Researcher: The target is a DUF3298 domain-containing protein from Faecalibacterium.

Target sequence: MKRRLLSLILCGLMLLGGCGRQAVQEEIWELEEKNVATFSDGETVDRWRGYFENGLQEPWSVYELADGTVLLTEDDVVSVESDTAGYGSLTEEVQAAVSAWYQGEGKYYDLSALLSASYTRWQEQGESFVPGRVGQSTASTATSGSVIYFTTTVEQAVDPENGQQLRYSAAFDRATGQRLDLWTLFTVPEADACMALAAAAGDDPAVQETLAAAIDPVHVIFFEDRLEVEFPAGSLEGLDTAYILVVDYAQLDGVLASSALPGGAERS

Starting minibinder: MKYHLSYNFNNASIDTDSTDEIIEKAKEFAKEHGLDENLPTRIALFYYDKKEKKYETSYIQVEDGKYKIIK

Modelled complex:
């Protein structure tokens, strides 16, 4: 696939009004894929790879309408941060398995939904429209005797002034690179594990039951010294912001398998 | 009432009925997490309503060193 050439040198003669467009003139574009989306009115979207000619920033993907309108930018970094101590302790074969998982199942945003939302805003806002953004980054956040834990931060900004961030966790077998289901790391049934996590919120049974019912395993995040249960904005009735429940590993004695307990923390 | 504060991936709580104590907790929270109180930002403020069995959300608006609870 070939680039979209910088064609903005002509704009240098259009003084005033056009000078703010000089930053765009530094961008180089390559068409990656035509018609990655088609809306119900027949409008099509192409994906372009963008980079600055000075090479100071990582390339990104840009989603354009046929008329050249940018709907969405995507900073999808599918590679895992390779210089983290947890990641560096893995064999190359295991690293490749983890990386491959993040190139597929470890993409946590709905590109089609983001494109549709941006298209709706474009139709409503016209010349005041600003493209949406999405990106994610992944790093190891804990290691136990048998398990390595990764956290992915996803940033989405359909409206650039109101971006949202959400974290996703994944656990892998350190020896094989096999993805592990969260509840297999617990020595009790899922319902009991959820109640044990929710008990960190205090002694009120109504709060515990409310939180336990809302736990999503992809938002249970392991750090070396604590576990965090993240409840996304809107996942709890009446709560339009995220809530993060901190759980000390000592509270999970007899509930979390010892092989899953992060190796730098003392149990209890 | 047990109130929760949230900003980005940071949380705190305080059990009080005093608006002044909530504001002081928010100032400590902002300092602890490096929030620049001169720039406009919001700290989420929420609690669990036991009668309605759901959360209730407000915000603390922070700007120019001033902290104000808003809806």
């Amino acid at each position: 696939m070939k680039r979209r050439l910088l064609s903005l040198i002509l704009c240098g003669l259009m003084l005033l009004g056009g000078c703010g467009r000089q930053a765009v003139q530094e961008e180089i574009w390559e068409l990656e894929e035509k018609n990655v989306a088609t809306f119900s009115d027949g409008e099509t979207v192409d994906r372009w790879r963008g980079y600055f000619e000075n090479g100071l920033q990582e390339p990104w993907s840009v989603y354009e309408l046929a008329d050249g309108t940018v709907l969405l930018t995507e900073d999808d970094v599918v590679s895992v941060e390779s210089d983290t101590a947890g990641y560096g302790s893995l064999t190359e074969e295991v690293q490749a398995a983890v990386s491959a998982w993040y190139q597929g199942e470890g993409k946590y945003y709905d590109l089609s939904a983001l494109l549709s939302a941006s298209y709706t805003r474009w139709q409503e806002q016209g010349e005041s429209f600003v493209p949406g953004r999405v990106g994610q980054s992944t790093a190891s956040t804990a290691t136990s005797g048998s398990v390595i834990y990764f956290t992915t931060t996803v940033e989405q900004a359909v409206d650039p002034e109101n971006g949202q961030q959400l974290r996703y966790s994944a656990a892998f077998d350190r020896a094989t690179g096999q993805r592990l289901d969260l509840w297999t790391l617990f020595t009790v049934p899922e319902a009991d594990a959820c109640m044990a996590l929710a008990a960190a919120a205090g002694d009120d049974p109504a709060v515990q039951e409310t939180l336990a019912a809302a736990i999503d395993p992809v938002h249970v995040i392991f750090f070396e010294d604590r576990l965090e249960v993240e409840f996304p904005a809107g996942s709890l009735e009446g709560l339009d912001t995220a809530y993060i429940l901190v759980v000390d590993y000592a509270q999970l004695d007899g509930v979390l398998a010892s092989s899953a307990l992060p190796g730098g923390a003392e149990r209890s | 009432m047990k109130y929760h504060l949230s900003y980005n991936f940071n949380n705190a709580s305080i059990d009080t009925d005093s608006t002044d104590e909530i504001i002081e907790k928010a100032k400590e929270f902002a300092k602890e997490h490096g929030l620049d109180e001169n720039l406009p930002t919001r700290i989420a403020l929420f609690y669990y309503d036991k009668k309605e069995k759901k959360y209730e959300t407000s915000y603390i608006q922070v700007e120019d060193g001033k902290y104000k609870i808003i809806k």

Modeller: All the structures and binding effects we discuss are computed, not measured.

Researcher: Do the binder substitutions N8H, F9N, N11E and K50R undermine what the starting design does well?

Modeller: Yes, predicted binding falls sharply, with no reliable placement on the target. The binder's loop residue F9 normally rests against target T153, Q165, R167, E230 and I244, while N11 hydrogen-bonds to the backbone of I244. A small, polar asparagine probably cannot cover what the ring does, though the four changes share the blame.

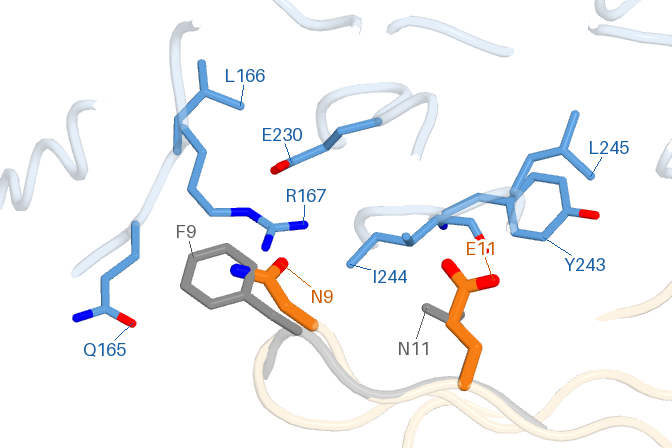
F9N and N11E on the earlier pose near target Q165, R167 and I244, with old side chains gray, new ones orange and target residues blue. Throughout, dashed lines are the polar contacts of just the one model drawn; the discussion ignores those that don't recur across predictions.

Researcher: In which direction do N11S, H33N, A44T and F46R push binding?

Modeller: Steeply downward in the prediction, leaving no trustworthy complex. On the binder's third strand, A44 sits against target T241, and F46 against L239, T241 and Y243. Putting a charged arginine on that largely nonpolar surface may be costly.

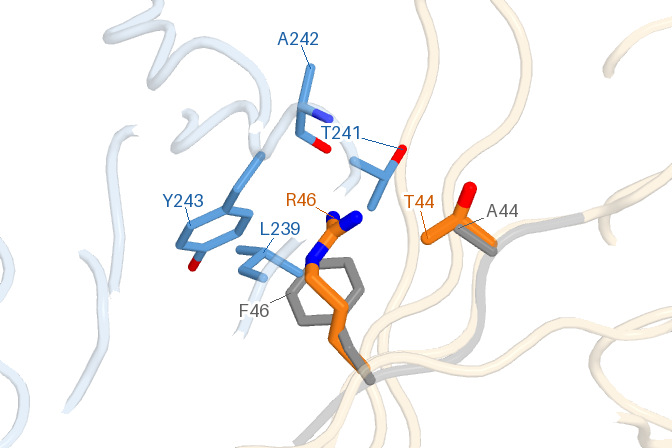
F46R and A44T on the earlier pose, beside target L239, T241 and Y243.

Researcher: Would N8S and T19D likely compromise the binder's hold?

Modeller: Unlikely; the hold is predicted to tighten, making this the best design so far. In the binder's loop, S8 grazes target Q165, where N8 had no stable contact. Position 19, in the helix, stays clear of the target. So little changes that the contacts do not explain the gain.

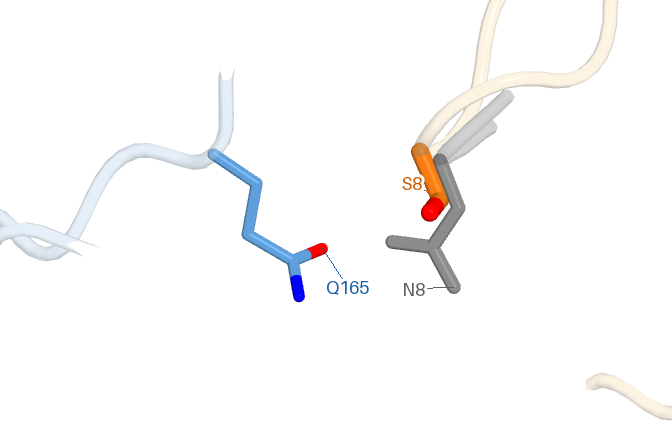
N8S beside target Q165.

Researcher: Where does a candidate with H4K, S6F, I14L and E56K stand against that design?

Modeller: Far behind in predicted binding, and its position is unresolved. On the binder's first strand, H4 leans on target Y243 and S6 hydrogen-bonds to the backbone of A242. Phenylalanine cannot make a side-chain hydrogen bond like serine's and might crowd the site. Positions 14 and 56 had little or no contact.

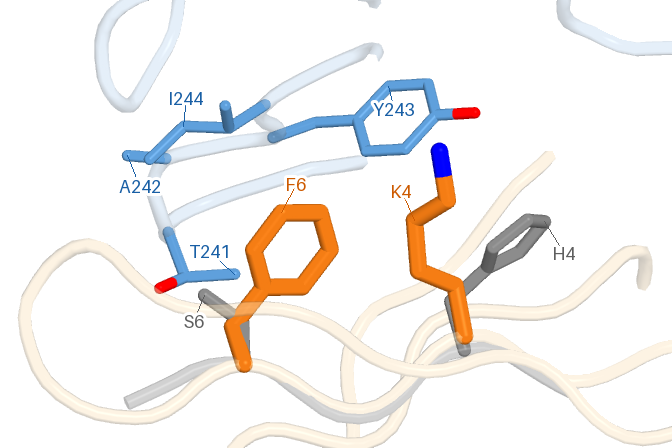
S6F and H4K on the earlier pose, near target A242 and Y243.

Researcher: Do K2Y and N11I undermine the best design so far?

Modeller: Yes, severely, according to the prediction, which finds no dependable arrangement. Binder K2 was hydrogen-bonded to the backbone of target A201. N11, on the second strand, lay against target Y243 and I244 and bonded to the latter's backbone. Branched, nonpolar isoleucine may suit that strand edge poorly, but either substitution could be responsible.

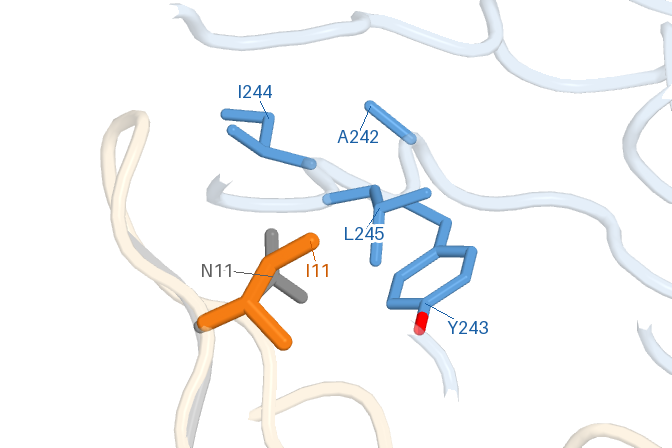
N11I on the earlier pose, beside target Y243 and I244.

Researcher: Which way do K54R and Y55T move binding?

Modeller: Essentially nowhere, as modelled, so neither is kept. The binder sits differently, however. On its fourth strand, K54 touched target E237, while Y55 paired backbones with E237 and rested on L236, G238 and L239. Now R54 meets target Q57 and W60, and T55 bonds to target T73 and touches R133. The tie therefore says little about threonine at the original site.

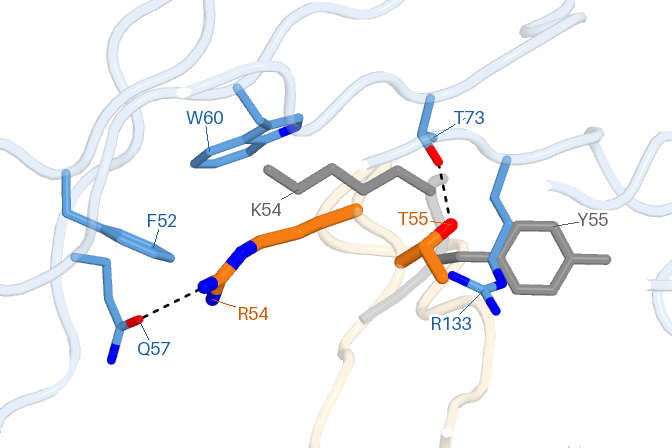
Y55T and K54R, with the old binder laid onto the new pose, near target Q57, W60, T73 and R133.

Researcher: Would S6D, F9L, N11S and F46R loosen the hold?

Modeller: Unlikely; it is expected to stay about the same, and the best design so far stands. The binder again adopts another orientation. Its L9 retains target T153 and Q165 through R167 but loses E230 and I244, while D6, S11 and R46 make no lasting contact. The contacts do not explain why this keeps pace.

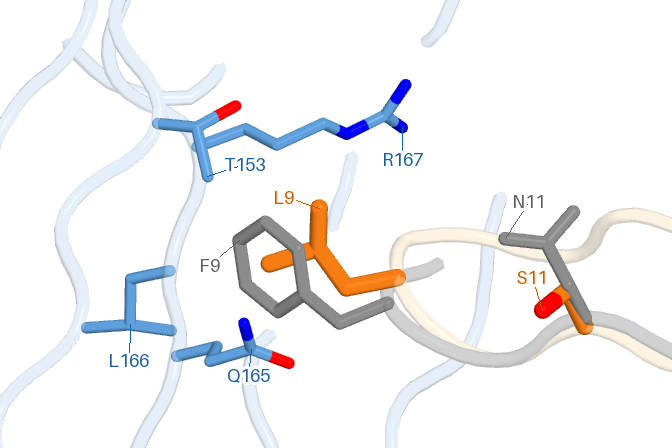
F9L and N11S, with the old binder laid onto the new pose, near target T153, Q165, L166 and R167.

Researcher: Where does the candidate with F46Y, K50E, Y55W and T57V stand?

Modeller: A long way behind in the prediction, without a credible binding mode. Binder K50 formed a salt bridge with target D204, which glutamate would tend to repel. Valine lacks the hydroxyl of T57, a residue that bonded to the backbone of target G238. Both enlarged aromatics may also fit poorly around target L239.

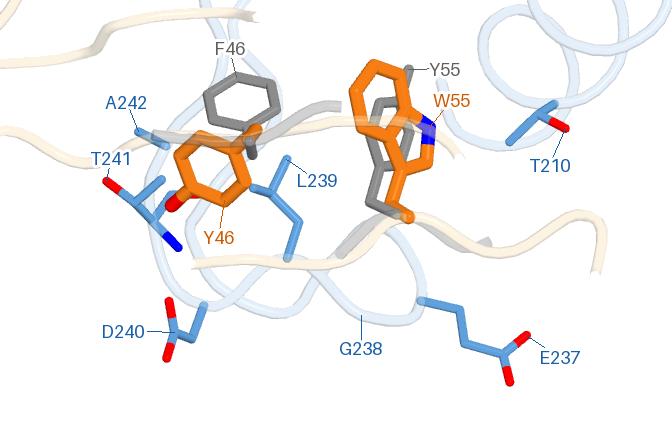
Y55W and F46Y on the earlier pose, near target E237, L239 and T241.

Researcher: Do N10I, K54Q, T57I and Y59H undermine the existing interface?

Modeller: Yes, the predicted loss is large, and no placement is convincing. Binder T57 and Y59 hydrogen-bonded to target G238 and D240, respectively. Isoleucine has no polar group and histidine has a shorter reach, so the grip on this target loop may suffer. Binder N10 only brushed target I244, and K54 touched E237.

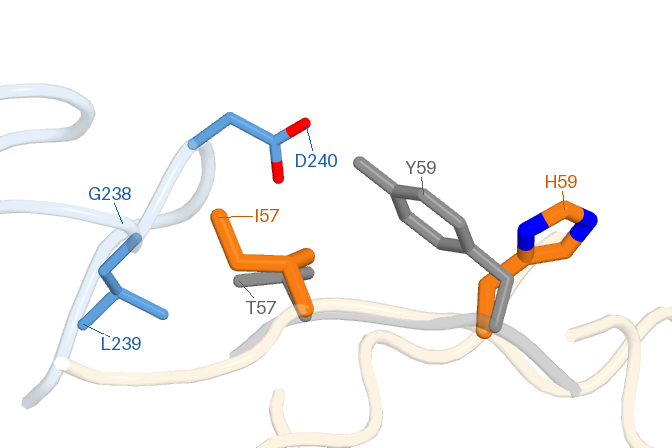
T57I and Y59H on the earlier pose, beside target G238, L239 and D240.

Researcher: In which direction do H4N, F46W, Y48N and Y55I push binding?

Modeller: Downward, by prediction. The binder settles differently, with none of these four positions in steady contact. Previously, its Y48 lay on target V207 and T210 and hydrogen-bonded to T210, and the other three covered the surface from target L236 to Y243. Replacing four rings together probably spoils that fit.

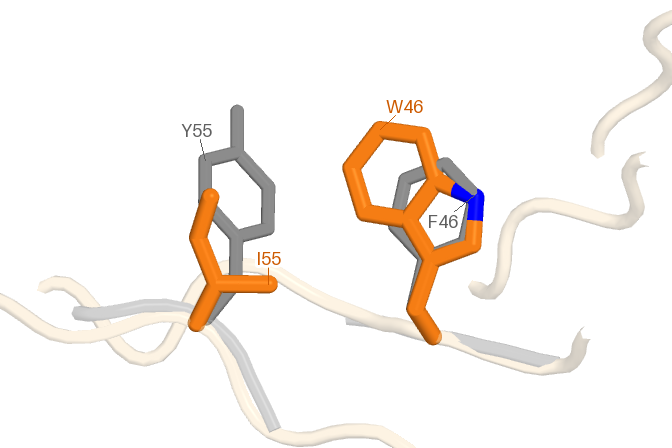
Y55I and F46W, with the old binder laid onto the new pose and no target residue near enough to draw.

Researcher: Would Y48H and Y59E compromise the hold?

Modeller: Yes, the modelled hold weakens greatly. Binder H48 preserves tyrosine's contacts on the target helix, including the T210 hydrogen bond, and adds A206. But E59 loses the bond to target D240, the binder shifts, and its Y55 leaves target G238. Repulsion between E59 and D240 is a plausible cause, though it is not isolated.

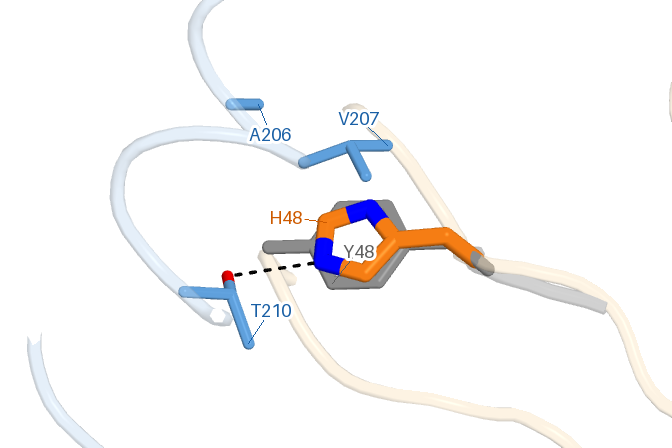
Y48H beside target A206, V207 and T210.

Researcher: How does a candidate with K2D, F9D, A44L and Y55L compare with the best design so far?

Modeller: It is predicted to trail badly, with no clear position on the target. Aspartate at binder position 9 would replace a broad ring with a negative charge near target E230. The charge at position 2 also reverses, L44 adds bulk by target T241, and L55 removes the ring beside target L236 and L239. Any of these could contribute.

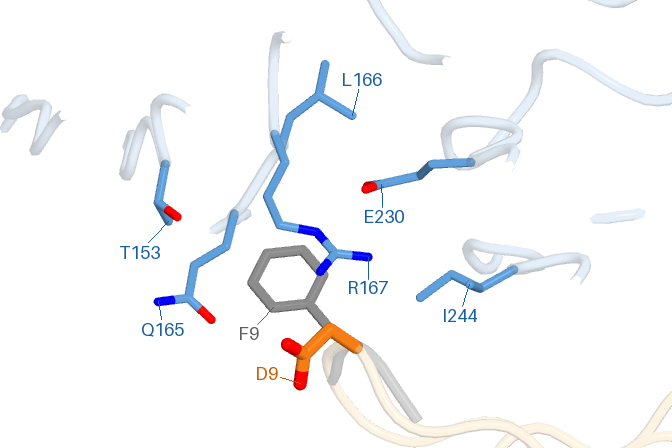
F9D on the earlier pose, near target T153, Q165, R167 and E230.

Researcher: Do S6G, N11S, K50L and Y55F undermine what the design does well?

Modeller: No, they are predicted to build on it, and all four carry forward. Binder F55 keeps its backbone pairing with target E237 and its contacts with L236 and L239, exchanging G238 for L211. A ring without a hydroxyl plausibly suits those leucines. S11 retains asparagine's contacts, and Y48 gains target A206, although F9 loses I244.

G6 gives up the bond to target A242, and L50 only skims D204 and V207. Neither that bond nor the salt bridge seems essential here.

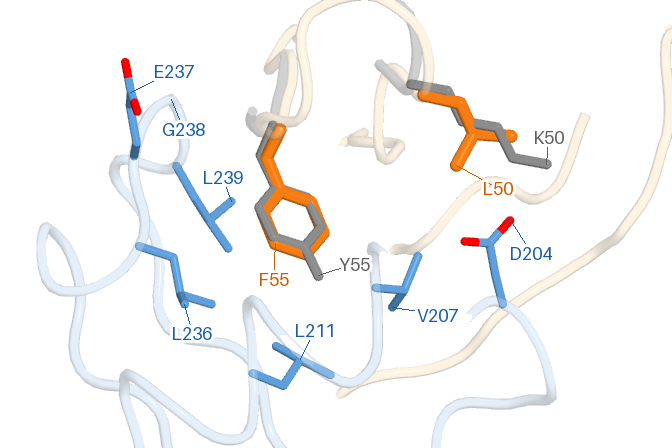
Y55F and K50L near target D204, L211, L236 and L239.

Researcher: Which way do K2G and F46W take binding from there?

Modeller: Sharply downward in the prediction. Binder G2 loses the bond to target A201, and W46 keeps L239 and Y243 but loses T241. The binder's M1 picks up target V207 and Y243, yet its F9 lets go of L166, R167 and E230. The larger ring or the more flexible glycine may disturb how the whole binder sits.

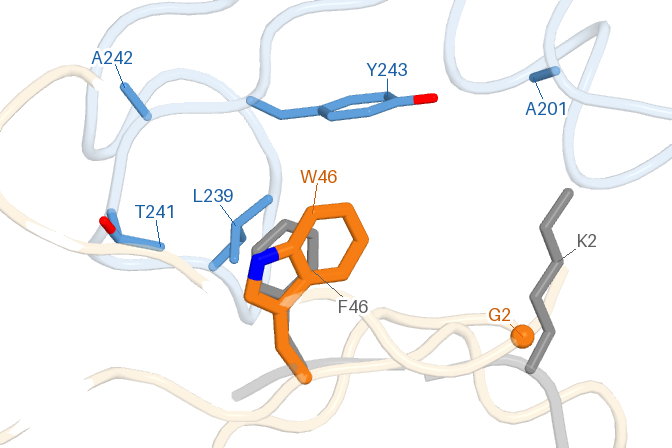
F46W and K2G near target A201, L239, T241 and Y243.

Researcher: Would H4F, Y48R, K54Q and T57R weaken the hold?

Modeller: Very likely; the computed drop is large, and the placement becomes uncertain. Binder Y48 covered target A206, V207 and T210, and T57 bonded to the backbone of G238. Long, charged arginines may fit neither site, though the changes facing target Y243 and E237 could also matter.

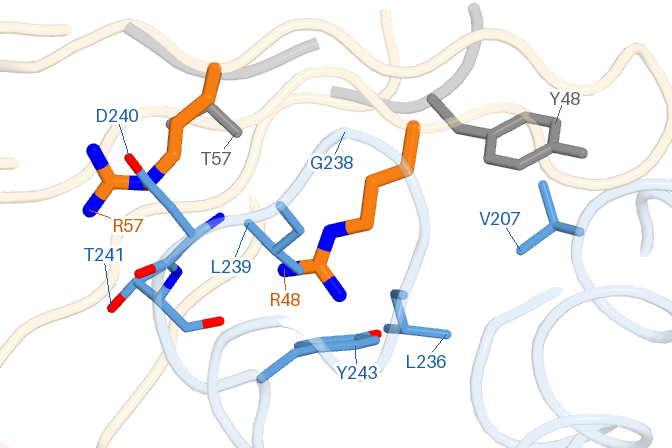
T57R and Y48R on the earlier pose, near target V207, G238 and D240.

Researcher: Where do F9E, S11M, E56S and T57L leave the candidate?

Modeller: Far behind the best design so far, as predicted. Binder E9 only grazes target Q165 and I244, abandoning most of the ring's patch. M11 still touches target Y243 and I244, and L57 reaches L239, but both lose their hydrogen bonds to the target backbone. S56 drops a faint contact. Nonpolar bulk apparently does not make up for these losses.

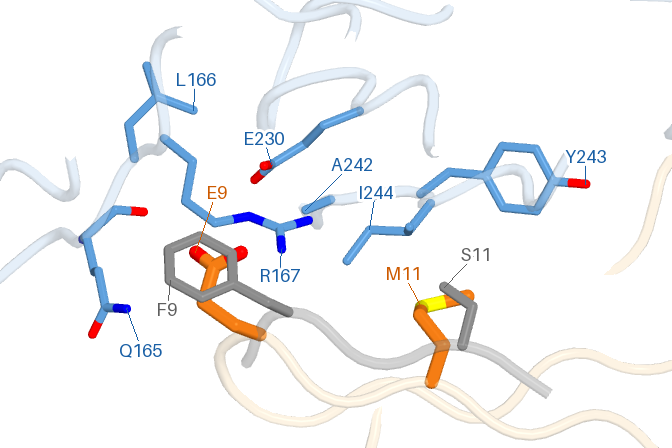
F9E and S11M near target Q165, E230, Y243 and I244.

Researcher: Do H4I, S11N, A12S and T57S undermine the best design so far?

Modeller: No, predicted binding improves, and all four are kept. Binder S57 retains the bond to target G238, adds one to D240 and touches L239, perhaps because the smaller side chain fits more freely. I4 rests on target Y243 as histidine did, the restored N11 matches serine's contacts, and S12 makes none. Y48 also gains a bond to the backbone of target A206. No single substitution can be credited.

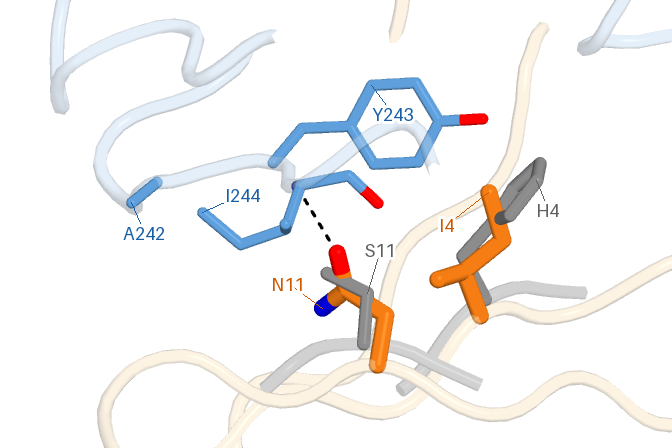
S11N and H4I beside target A242, Y243 and I244.

Researcher: Which design comes out best overall?

Modeller: That one, with a confidently modelled interface and far better predicted binding than the start. It carries H4I, S6G, N8S, A12S, T19D, K50L, Y55F and T57S.

Final sequence: MKYILGYSFNNSSIDTDSDDEIIEKAKEFAKEHGLDENLPTRIALFYYDLKEKKFESSYIQVEDGKYKIIK

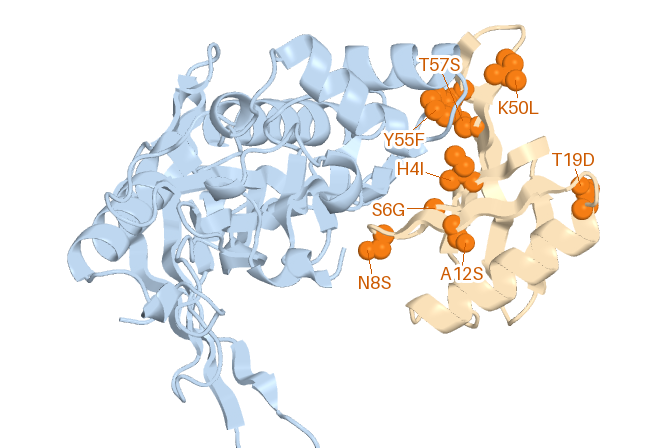
The whole final complex, with the target pale blue, the binder pale orange and side chains that differ from the start as orange spheres.

Researcher: What does this target want from a binder?

Modeller: The predictions favor aromatic rings at four binder positions: F9 across target T153, Q165 through R167 and E230; F46 on L239, T241 and Y243; Y48 along the helix at A206, V207 and T210; and F55 among L211, L236 and L239. Binder I4 and the small A44 add packing on target Y243 and T241.

They also favor small polar residues beside the target's backbone: asparagine or serine at binder position 11 for I244, and serine or threonine at 57 for G238. Binder position 55 should keep its backbone pairing with target E237.

They disfavor acids at binder positions 9 and 59, larger rings at 46, nonpolar side chains at 11 and 57, and replacing K2, although its bond to target A201 is absent from the final interface. Those warnings are inferences, since every candidate combined several substitutions.